# Antibody Fv variants against a metal-dependent hydrolase

The target was a metal-dependent hydrolase from Desulfobacteraceae, possibly just one domain of it: MQKRWGSLSDKGTVTLNTDLIGAPKECIEYVIMHELCHLKYNDHSPDFYKYLDSVIPGWERIKHKL

The starting Fv, numbered sequentially along each chain, was: VH: QVQLVQSGAEVKKPGSSVKVSCKASGGTDNFRFFSWVRQAPGQGLEWMGWILSRIGVANYAQKFQGRVIITADESSNTAYMELNSLKSEDTAVYYCAKYFYNIDITGTIEVHFIIDIWGQGTMVTVSS VL: DIVLTQTPLSLPVSLGDQASISCRSSQSDDDSDGDSDLHWYLQKPGQSPKLLIYKASNRASGVPDRFSGSGSGTDFTLKISRVEAEDLGVYFCSQLSSPLKTTFGAGTKLELK

Co-folded model of the target and the binder:
């Protein structure tokens, strides 16, 4: 089960879960970029993850630190 | 607050490369995203790419893919843009810029990814 | 790919005039339901661009209220209610798409008649 770390508003604002305050800064930046990828794909389809991988190669290693 | 200071003007021959630096100072270290934009004389603004300097990943506009390399030195809070195989059409002012974001006082973390902070620009002239 | 079309490319004015600048965003086949971030910048001669309006209608810090932005969908407008000398320069619209991919309009030069 994945904890929701962020959300993207209709106006392009990323809101982050305050539990991220203690996370490594690279993880916080990953969450930000994950949410910004929803500007192009608004779901978690295979196309979304292909796009995320093109933006942040190796993002899985960063996510695992959360 | 945050200020971006770029390296000085350069004159280059066609076929060579240029590397422009951009040092961020002042404010807090929460501004780790850099963008590069250029402007040919009398022309508009053209986005080149960005870097997440902490993670070390960069993305480039399709036009520059294969010719531009954007890097950063996290310890000195400095970003670099290298443009290879220079042509006369690459004569331009090159800007570094940072995205604006803030954390509000209620403990909610809101990020507004808008280019807001610009360096002074670096003129690169490519001539024979 | 997003194309931003600004009109007019040159806008001659007298000080005190009202000015209106248009930006039209193209539609992408890949982004049928995405929200577009549209922003406005002013570049004065010899200076770096400065943010005026973000997300279509929000004034950036320190921007006078004579500047207003409006629009939705593909059509956006920047208005200046009374042009002052410090408002002269080139106005650019800009659209942010995912992730942090930025497009700029060609610019509108606001200049004295």
């Amino acid at each position: 089960m994945q904890k929701r770390w962020g959300s993207l508003s209709d106006k392009g604002t990323v809101t982050l879960n305050t539990d991220l305050i203690g996370a490594p800064k690279e993880c916080i930046e990953y969450v930000i970029m994950h949410e910004l990828c929803h500007l192009k794909y608004n779901d978690h389809s295979p196309d979304f993850y292909k796009y995320l991988d093109s933006v942040i190669p190796g993002w899985e290693r960063i996510k695992h630190k959360l | 607050q945050v200020q971006l200071v770029q390296s000085g003007a350069e004159v280059k021959k066609p076929g060579s490369s240029v590397k422009v630096s951009c040092k961020a100072s002042g404010g807090t270290d929460n501004f780790r995203f850099f963008s590069w934009v250029r402007q040919a004389p009398g022309q508009g603004l053209e986005w080149m790419g960005w870097i997440l300097s902490r993670i070390g990943v960069a993305n480039y506009a399709q036009k520059f893919q294969g010719r531009v390399i954007i890097t950063a030195d996290e310890s000195s809070n400095t970003a670099y843009m290298e443009l290879n195989s220079l042509k006369s059409e690459d004569t331009a002012v090159y800007y570094c810029a940072k995205y604006f974001y803030n954390i509000d006082i209620t403990g909610t973390i809101e990020v507004h990814f808008i280019i807001d902070i610009w360096g002074q620009g670096t003129m690169v002239t490519v001539s024979s | 790919d997003i194309v931003l079309t600004q009109t007019p490319l040159s806008l001659p004015v007298s000080l005190g005039d009202q000015a209106s600048i248009s930006c039209r965003s193209s539609q992408s086949d890949d982004d049928s339901d995405g929200d577009s971030d549209l922003h406005w910048y002013l570049q004065k001669p010899g200076q770096s661009p400065k943010l005026l309006i973000y997300k279509a209608s929000n004034r950036a810090s320190g921007v006078p209220d004579r500047f207003s932005g409006s629009g939705s969908g593909t059509d956006f407008t920047l208005k200046i209610s009374r042009v002052e000398a410090e408002d002269l320069g080139v106005y650019f619209c800009s659209q942010l798409s995912s992730p942090l991919k930025t497009t700029f309009g060609a610019g509108t030069k606001l200049e004295l008649k």

Every structure and binding outcome here came from prediction, and nothing was measured.

1. Light-chain S98E replaced a CDR-L3 serine that hydrogen-bonded to target L36 and Y51 and lay against L39 and K40. The variant was predicted to bind about as strongly as the starting design, which remained the reference. The pose shifted, leaving the glutamate without a steady partner. A new contact between heavy-chain L52 and target E29 may have offset the loss.

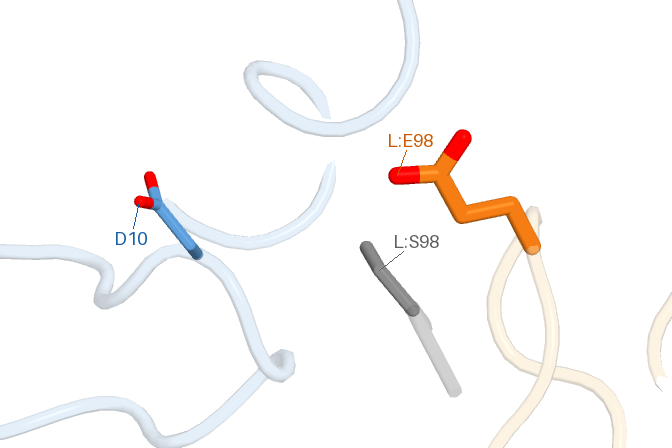
Light-chain S98E near target D10, with the old side chain in gray, the new one in orange and the target in blue. In every panel, a dashed line is a polar contact in that particular model; only those that persist from model to model count as bonds in the text.

2. Heavy-chain I55K put a charge in CDR-H2, where isoleucine rested on target E26, E29 and I62. The takeaway was that predicted binding held steady, and the reference stood. The lysine only grazed target S54, but the shifted Fv gained contacts with target K11, L36 and L39, which perhaps compensated.

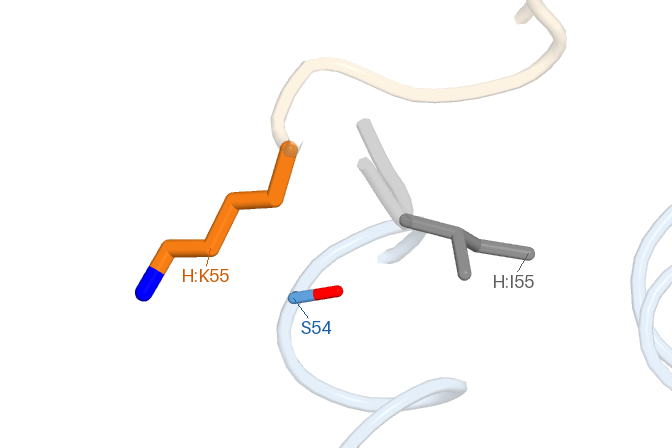
Heavy-chain I55K beside target S54, with the old binder laid onto the new pose.

3. Light-chain L100F enlarged a CDR-L3 residue that touched target M33 and L36. The change seemed to help predicted binding, and this variant became the reference. The phenylalanine kept those partners and also reached target C37, Y51 and V55, probably filling this hydrophobic patch better. As the pose shifted, CDR-H2 gained contacts, while heavy-chain I109 and V111 lost their backbone hydrogen bonds to target L16 and V14.

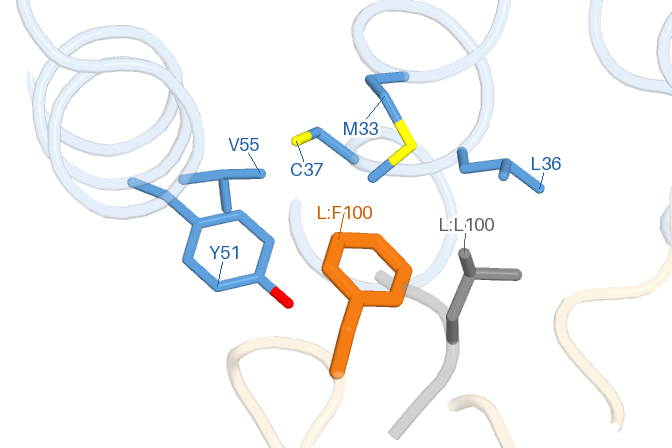
Light-chain L100F among target M33, L36, C37, Y51 and V55.

4. Heavy-chain I55R replaced an isoleucine that now lay against target E26, E29, Y30, I56 and I62, with a backbone hydrogen bond to E29. The predicted effect was weaker binding, so the change was dropped. The Fv docked differently, with the arginine against target S54. Despite the nearby glutamates, this partly hydrophobic site apparently suited a compact nonpolar side chain.

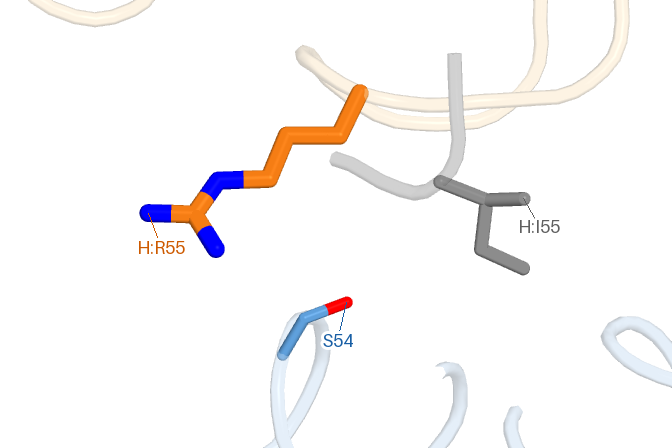
Heavy-chain I55R beside target S54, with the old binder laid onto the new pose.

5. Heavy-chain R54I removed a CDR-H2 arginine that contacted target K25, E26 and E29, including a backbone hydrogen bond to E29. The variant was expected to bind far less strongly and was set aside. It could not be placed reliably on the target. A branched hydrophobe was presumably a poor match for this charged stretch of helix.

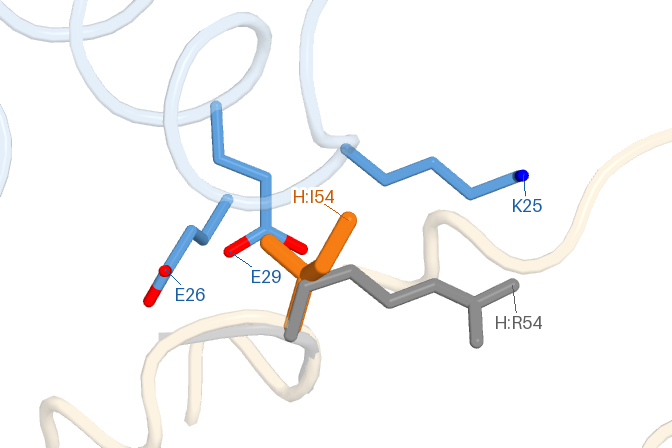
Heavy-chain R54I laid onto the reference pose, near target K25, E26 and E29.

6. Heavy-chain R54G removed the same side chain, which lay along target K25, E26 and E29, altogether. Here predicted binding deteriorated, and the arginine stayed. Glycine kept the backbone bond to target E29, but the pose shifted, and heavy-chain F33 and W50 lost contacts while I109 gained some. Both replacements suggested that a long, positive side chain mattered beside the glutamates.

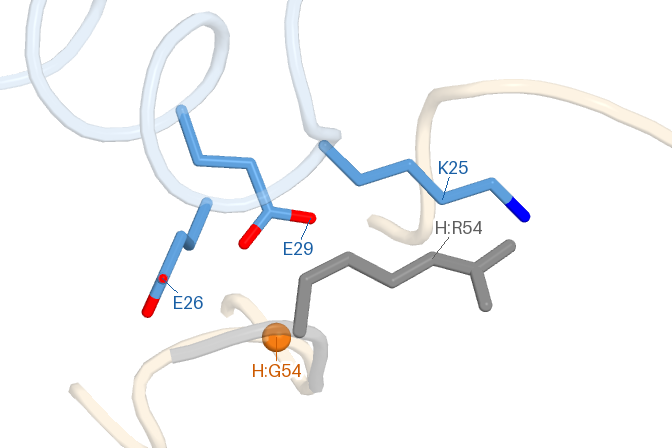
Heavy-chain R54G with target K25, E26 and E29.

7. Heavy-chain E110Y put an aromatic ring in CDR-H3, where glutamate leaned on target T13. The change seemed to do nothing for predicted binding and was not kept. The pose differed, but the tyrosine still touched target T13, so the negative charge appeared dispensable.

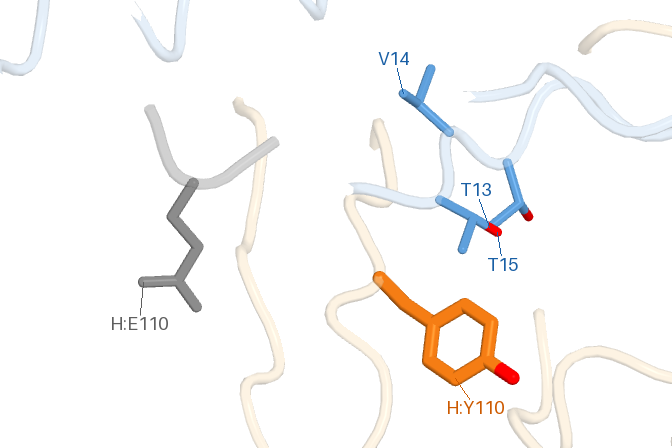
Heavy-chain E110Y beside target T13, V14 and T15, with the old binder laid onto the new pose.

8. Heavy-chain S53G trimmed a CDR-H2 serine that made a backbone hydrogen bond with target E29. Predicted binding was neither stronger nor weaker, and the reference stood. Glycine only brushed target E29, and heavy-chain F31 lost contact with it too, suggesting that neither interaction contributed much.

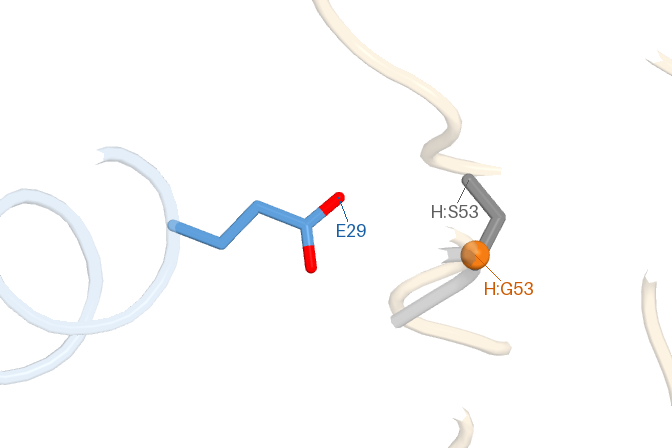
Heavy-chain S53G next to target E29.

9. Heavy-chain F33N replaced a CDR-H1 ring that sat on target E29, I32 and M33. The variant was predicted to bind much less strongly and was discarded. No convincing complex emerged. A small polar amide presumably could not cover the hydrophobic helix face as the ring had.

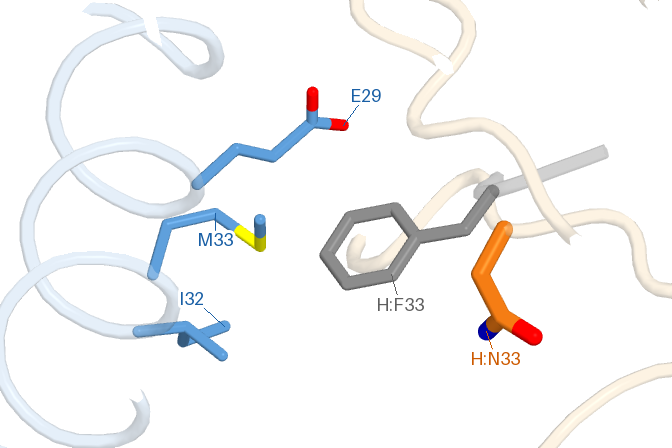
Heavy-chain F33N with target E29, I32 and M33.

10. Heavy-chain E110D shortened the glutamate that touched target T13. Predicted binding held steady, so the reference stayed. In a different pose, the aspartate kept that contact and hydrogen-bonded to target T15. As with tyrosine, this position beside the target strand seemed tolerant.

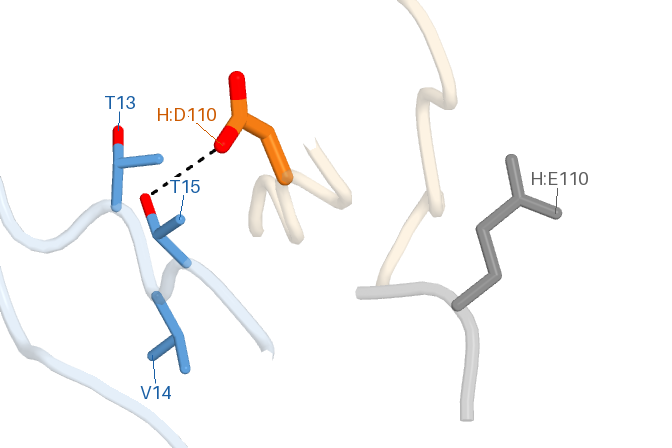
Heavy-chain E110D beside target T13, V14 and T15, with the old binder laid onto the new pose.

11. Heavy-chain F113G deleted a CDR-H3 ring that rested on target M33. The change seemed to hurt predicted binding badly and was dropped. The model found no dependable pose. Glycine may have left a hydrophobic gap and loosened the loop.

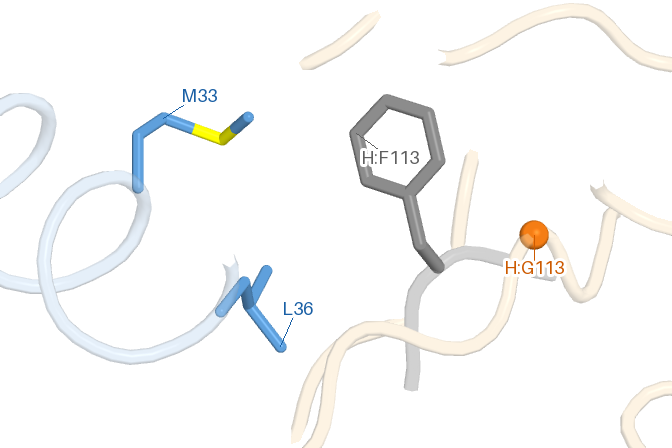
Heavy-chain F113G laid onto the reference pose, near target M33 and L36.

12. Heavy-chain I55K was tried again, now alongside light-chain F100, with the isoleucine touching target E26, E29, Y30, I56 and I62. The computed effect was weaker binding, and the isoleucine stayed. Like arginine, lysine ended up against target S54 in a different pose. The change had been neutral in the starting design, perhaps because the isoleucine then had less packing to lose.

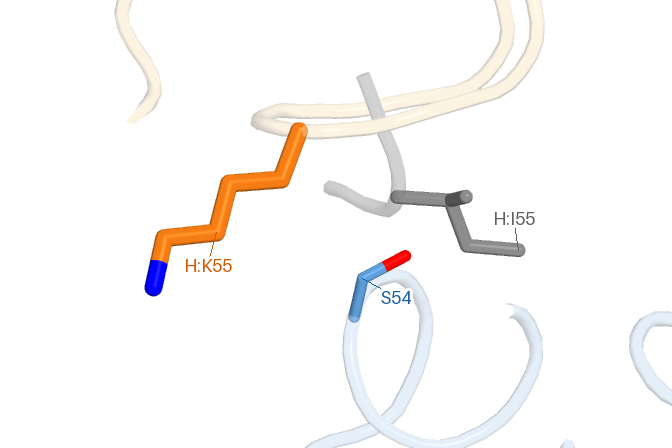
Heavy-chain I55K in the L100F background, beside target S54, with the old binder laid onto the new pose.

13. Heavy-chain N59L replaced a CDR-H2 asparagine that hydrogen-bonded to the backbone of target V55. The variant was expected to bind far less strongly and was not carried forward. Its placement on the target was uncertain. Leucine is similar in size but has no side-chain hydrogen-bonding group, so losing that polar anchor was a plausible cause.

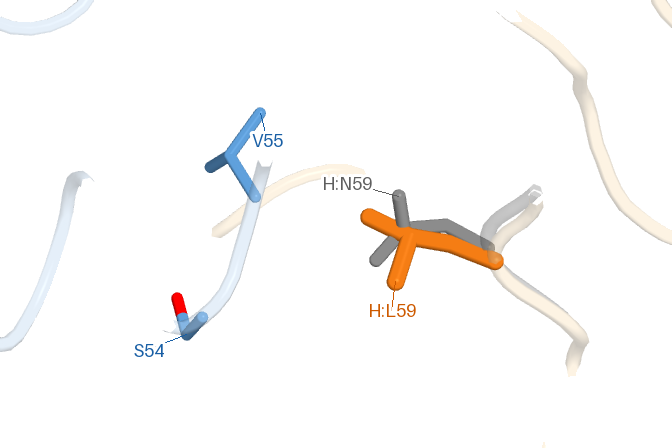
Heavy-chain N59L laid onto the reference pose, near target S54 and V55.

14. Light-chain S98Y enlarged the serine, which now touched and hydrogen-bonded to target K40. Predicted binding deteriorated, and the reference stood. Tyrosine lay against target K40 and Y51 without that bond, although heavy-chain I109 and V111 regained their backbone bonds to the target strand. The lost bond or the added bulk may have outweighed those gains.

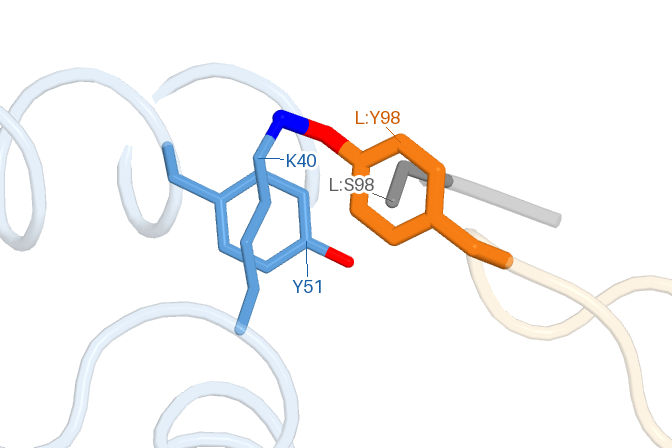
Light-chain S98Y with target K40 and Y51.

15. Heavy-chain F113I exchanged the ring on target M33 for a smaller, branched hydrophobe. The change seemed to help predicted binding greatly, and this variant became the reference. The isoleucine settled against target L36. Heavy-chain F31 reached target M33, and heavy-chain R54 traded its backbone bond with target E29 for a salt bridge, while heavy-chain F33 left target E29 and I32. Given the glycine result, the site probably needed hydrophobic bulk, with isoleucine letting neighboring loops seat better.

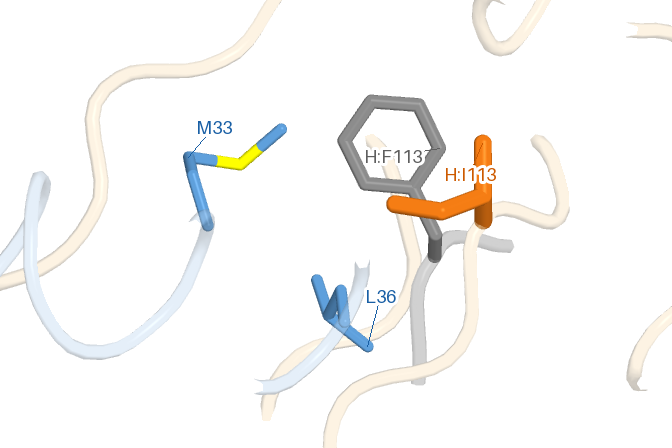
Heavy-chain F113I with target M33 and L36.

16. Heavy-chain G56D added an acid at a CDR-H2 glycine with no steady target contact. The predicted effect was much weaker binding, so glycine stayed. The Fv docked differently, with the aspartate just grazing target Y51. The contacts did not explain the loss, though the loop may have needed glycine's backbone freedom.

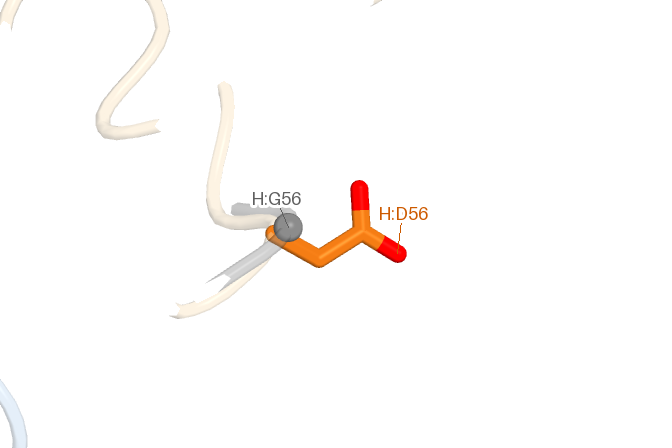
Heavy-chain G56D, with the old binder laid onto the new pose and no target residue close enough to draw.

17. Light-chain S98E was retested, with the serine now hydrogen-bonded to target K40 and lying against K40 and Y51. The variant was predicted to bind far less strongly and was dropped. The glutamate formed a salt bridge with target K40 but lost Y51, which hardly explained so large a fall. Perhaps a longer side chain was harder to accommodate here than in the starting design, where the Fv had shifted and the change was neutral.

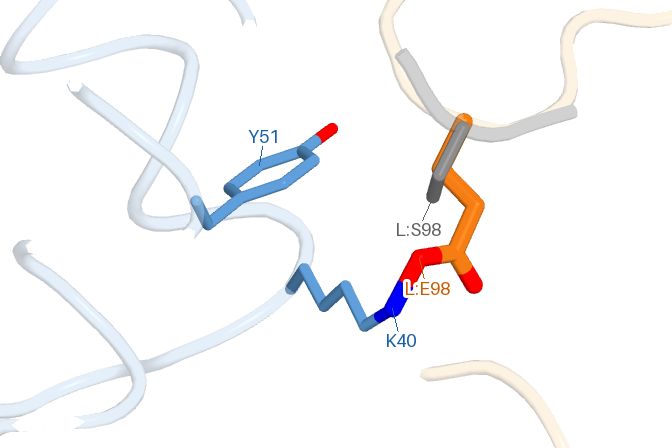
Light-chain S98E in the L100F and F113I background, with target K40 and Y51.

The best design carried light-chain L100F and heavy-chain F113I. It was predicted to bind far better than the start, with moderate confidence in its interface. Its sequence was: VH: QVQLVQSGAEVKKPGSSVKVSCKASGGTDNFRFFSWVRQAPGQGLEWMGWILSRIGVANYAQKFQGRVIITADESSNTAYMELNSLKSEDTAVYYCAKYFYNIDITGTIEVHIIIDIWGQGTMVTVSS VL: DIVLTQTPLSLPVSLGDQASISCRSSQSDDDSDGDSDLHWYLQKPGQSPKLLIYKASNRASGVPDRFSGSGSGTDFTLKISRVEAEDLGVYFCSQLSSPFKTTFGAGTKLELK

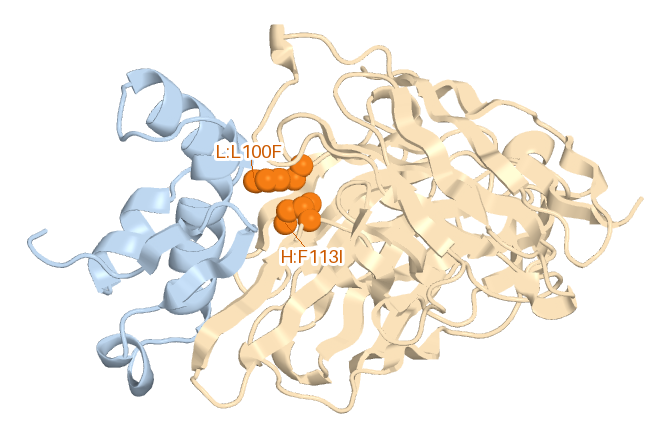
The final complex, with the target in pale blue, the binder in pale orange and the changed side chains as orange spheres.

Overall, the predictions favored well-fitted hydrophobic side chains on the helical surface around target M33, L36 and V55: phenylalanine at light-chain 100 and heavy-chain 33, and isoleucine at heavy-chain 113. In CDR-H2 they favored heavy-chain R54 beside target E26 and E29, I55 against target I56 and I62, and glycine at 56. Heavy-chain N59 also seemed worth keeping, although its hydrogen bond did not appear in the final model. Light-chain 98 did best as a small serine beside target K40, while heavy-chain 53 and 110 tolerated the changes tried.

The predictions argued against stripping hydrophobic bulk from heavy-chain 33 or 113 and against replacing the arginine at 54. Once light-chain F100 was in place, they also disfavored positive charge at heavy-chain 55 and larger residues at light-chain 98, even one that made a salt bridge.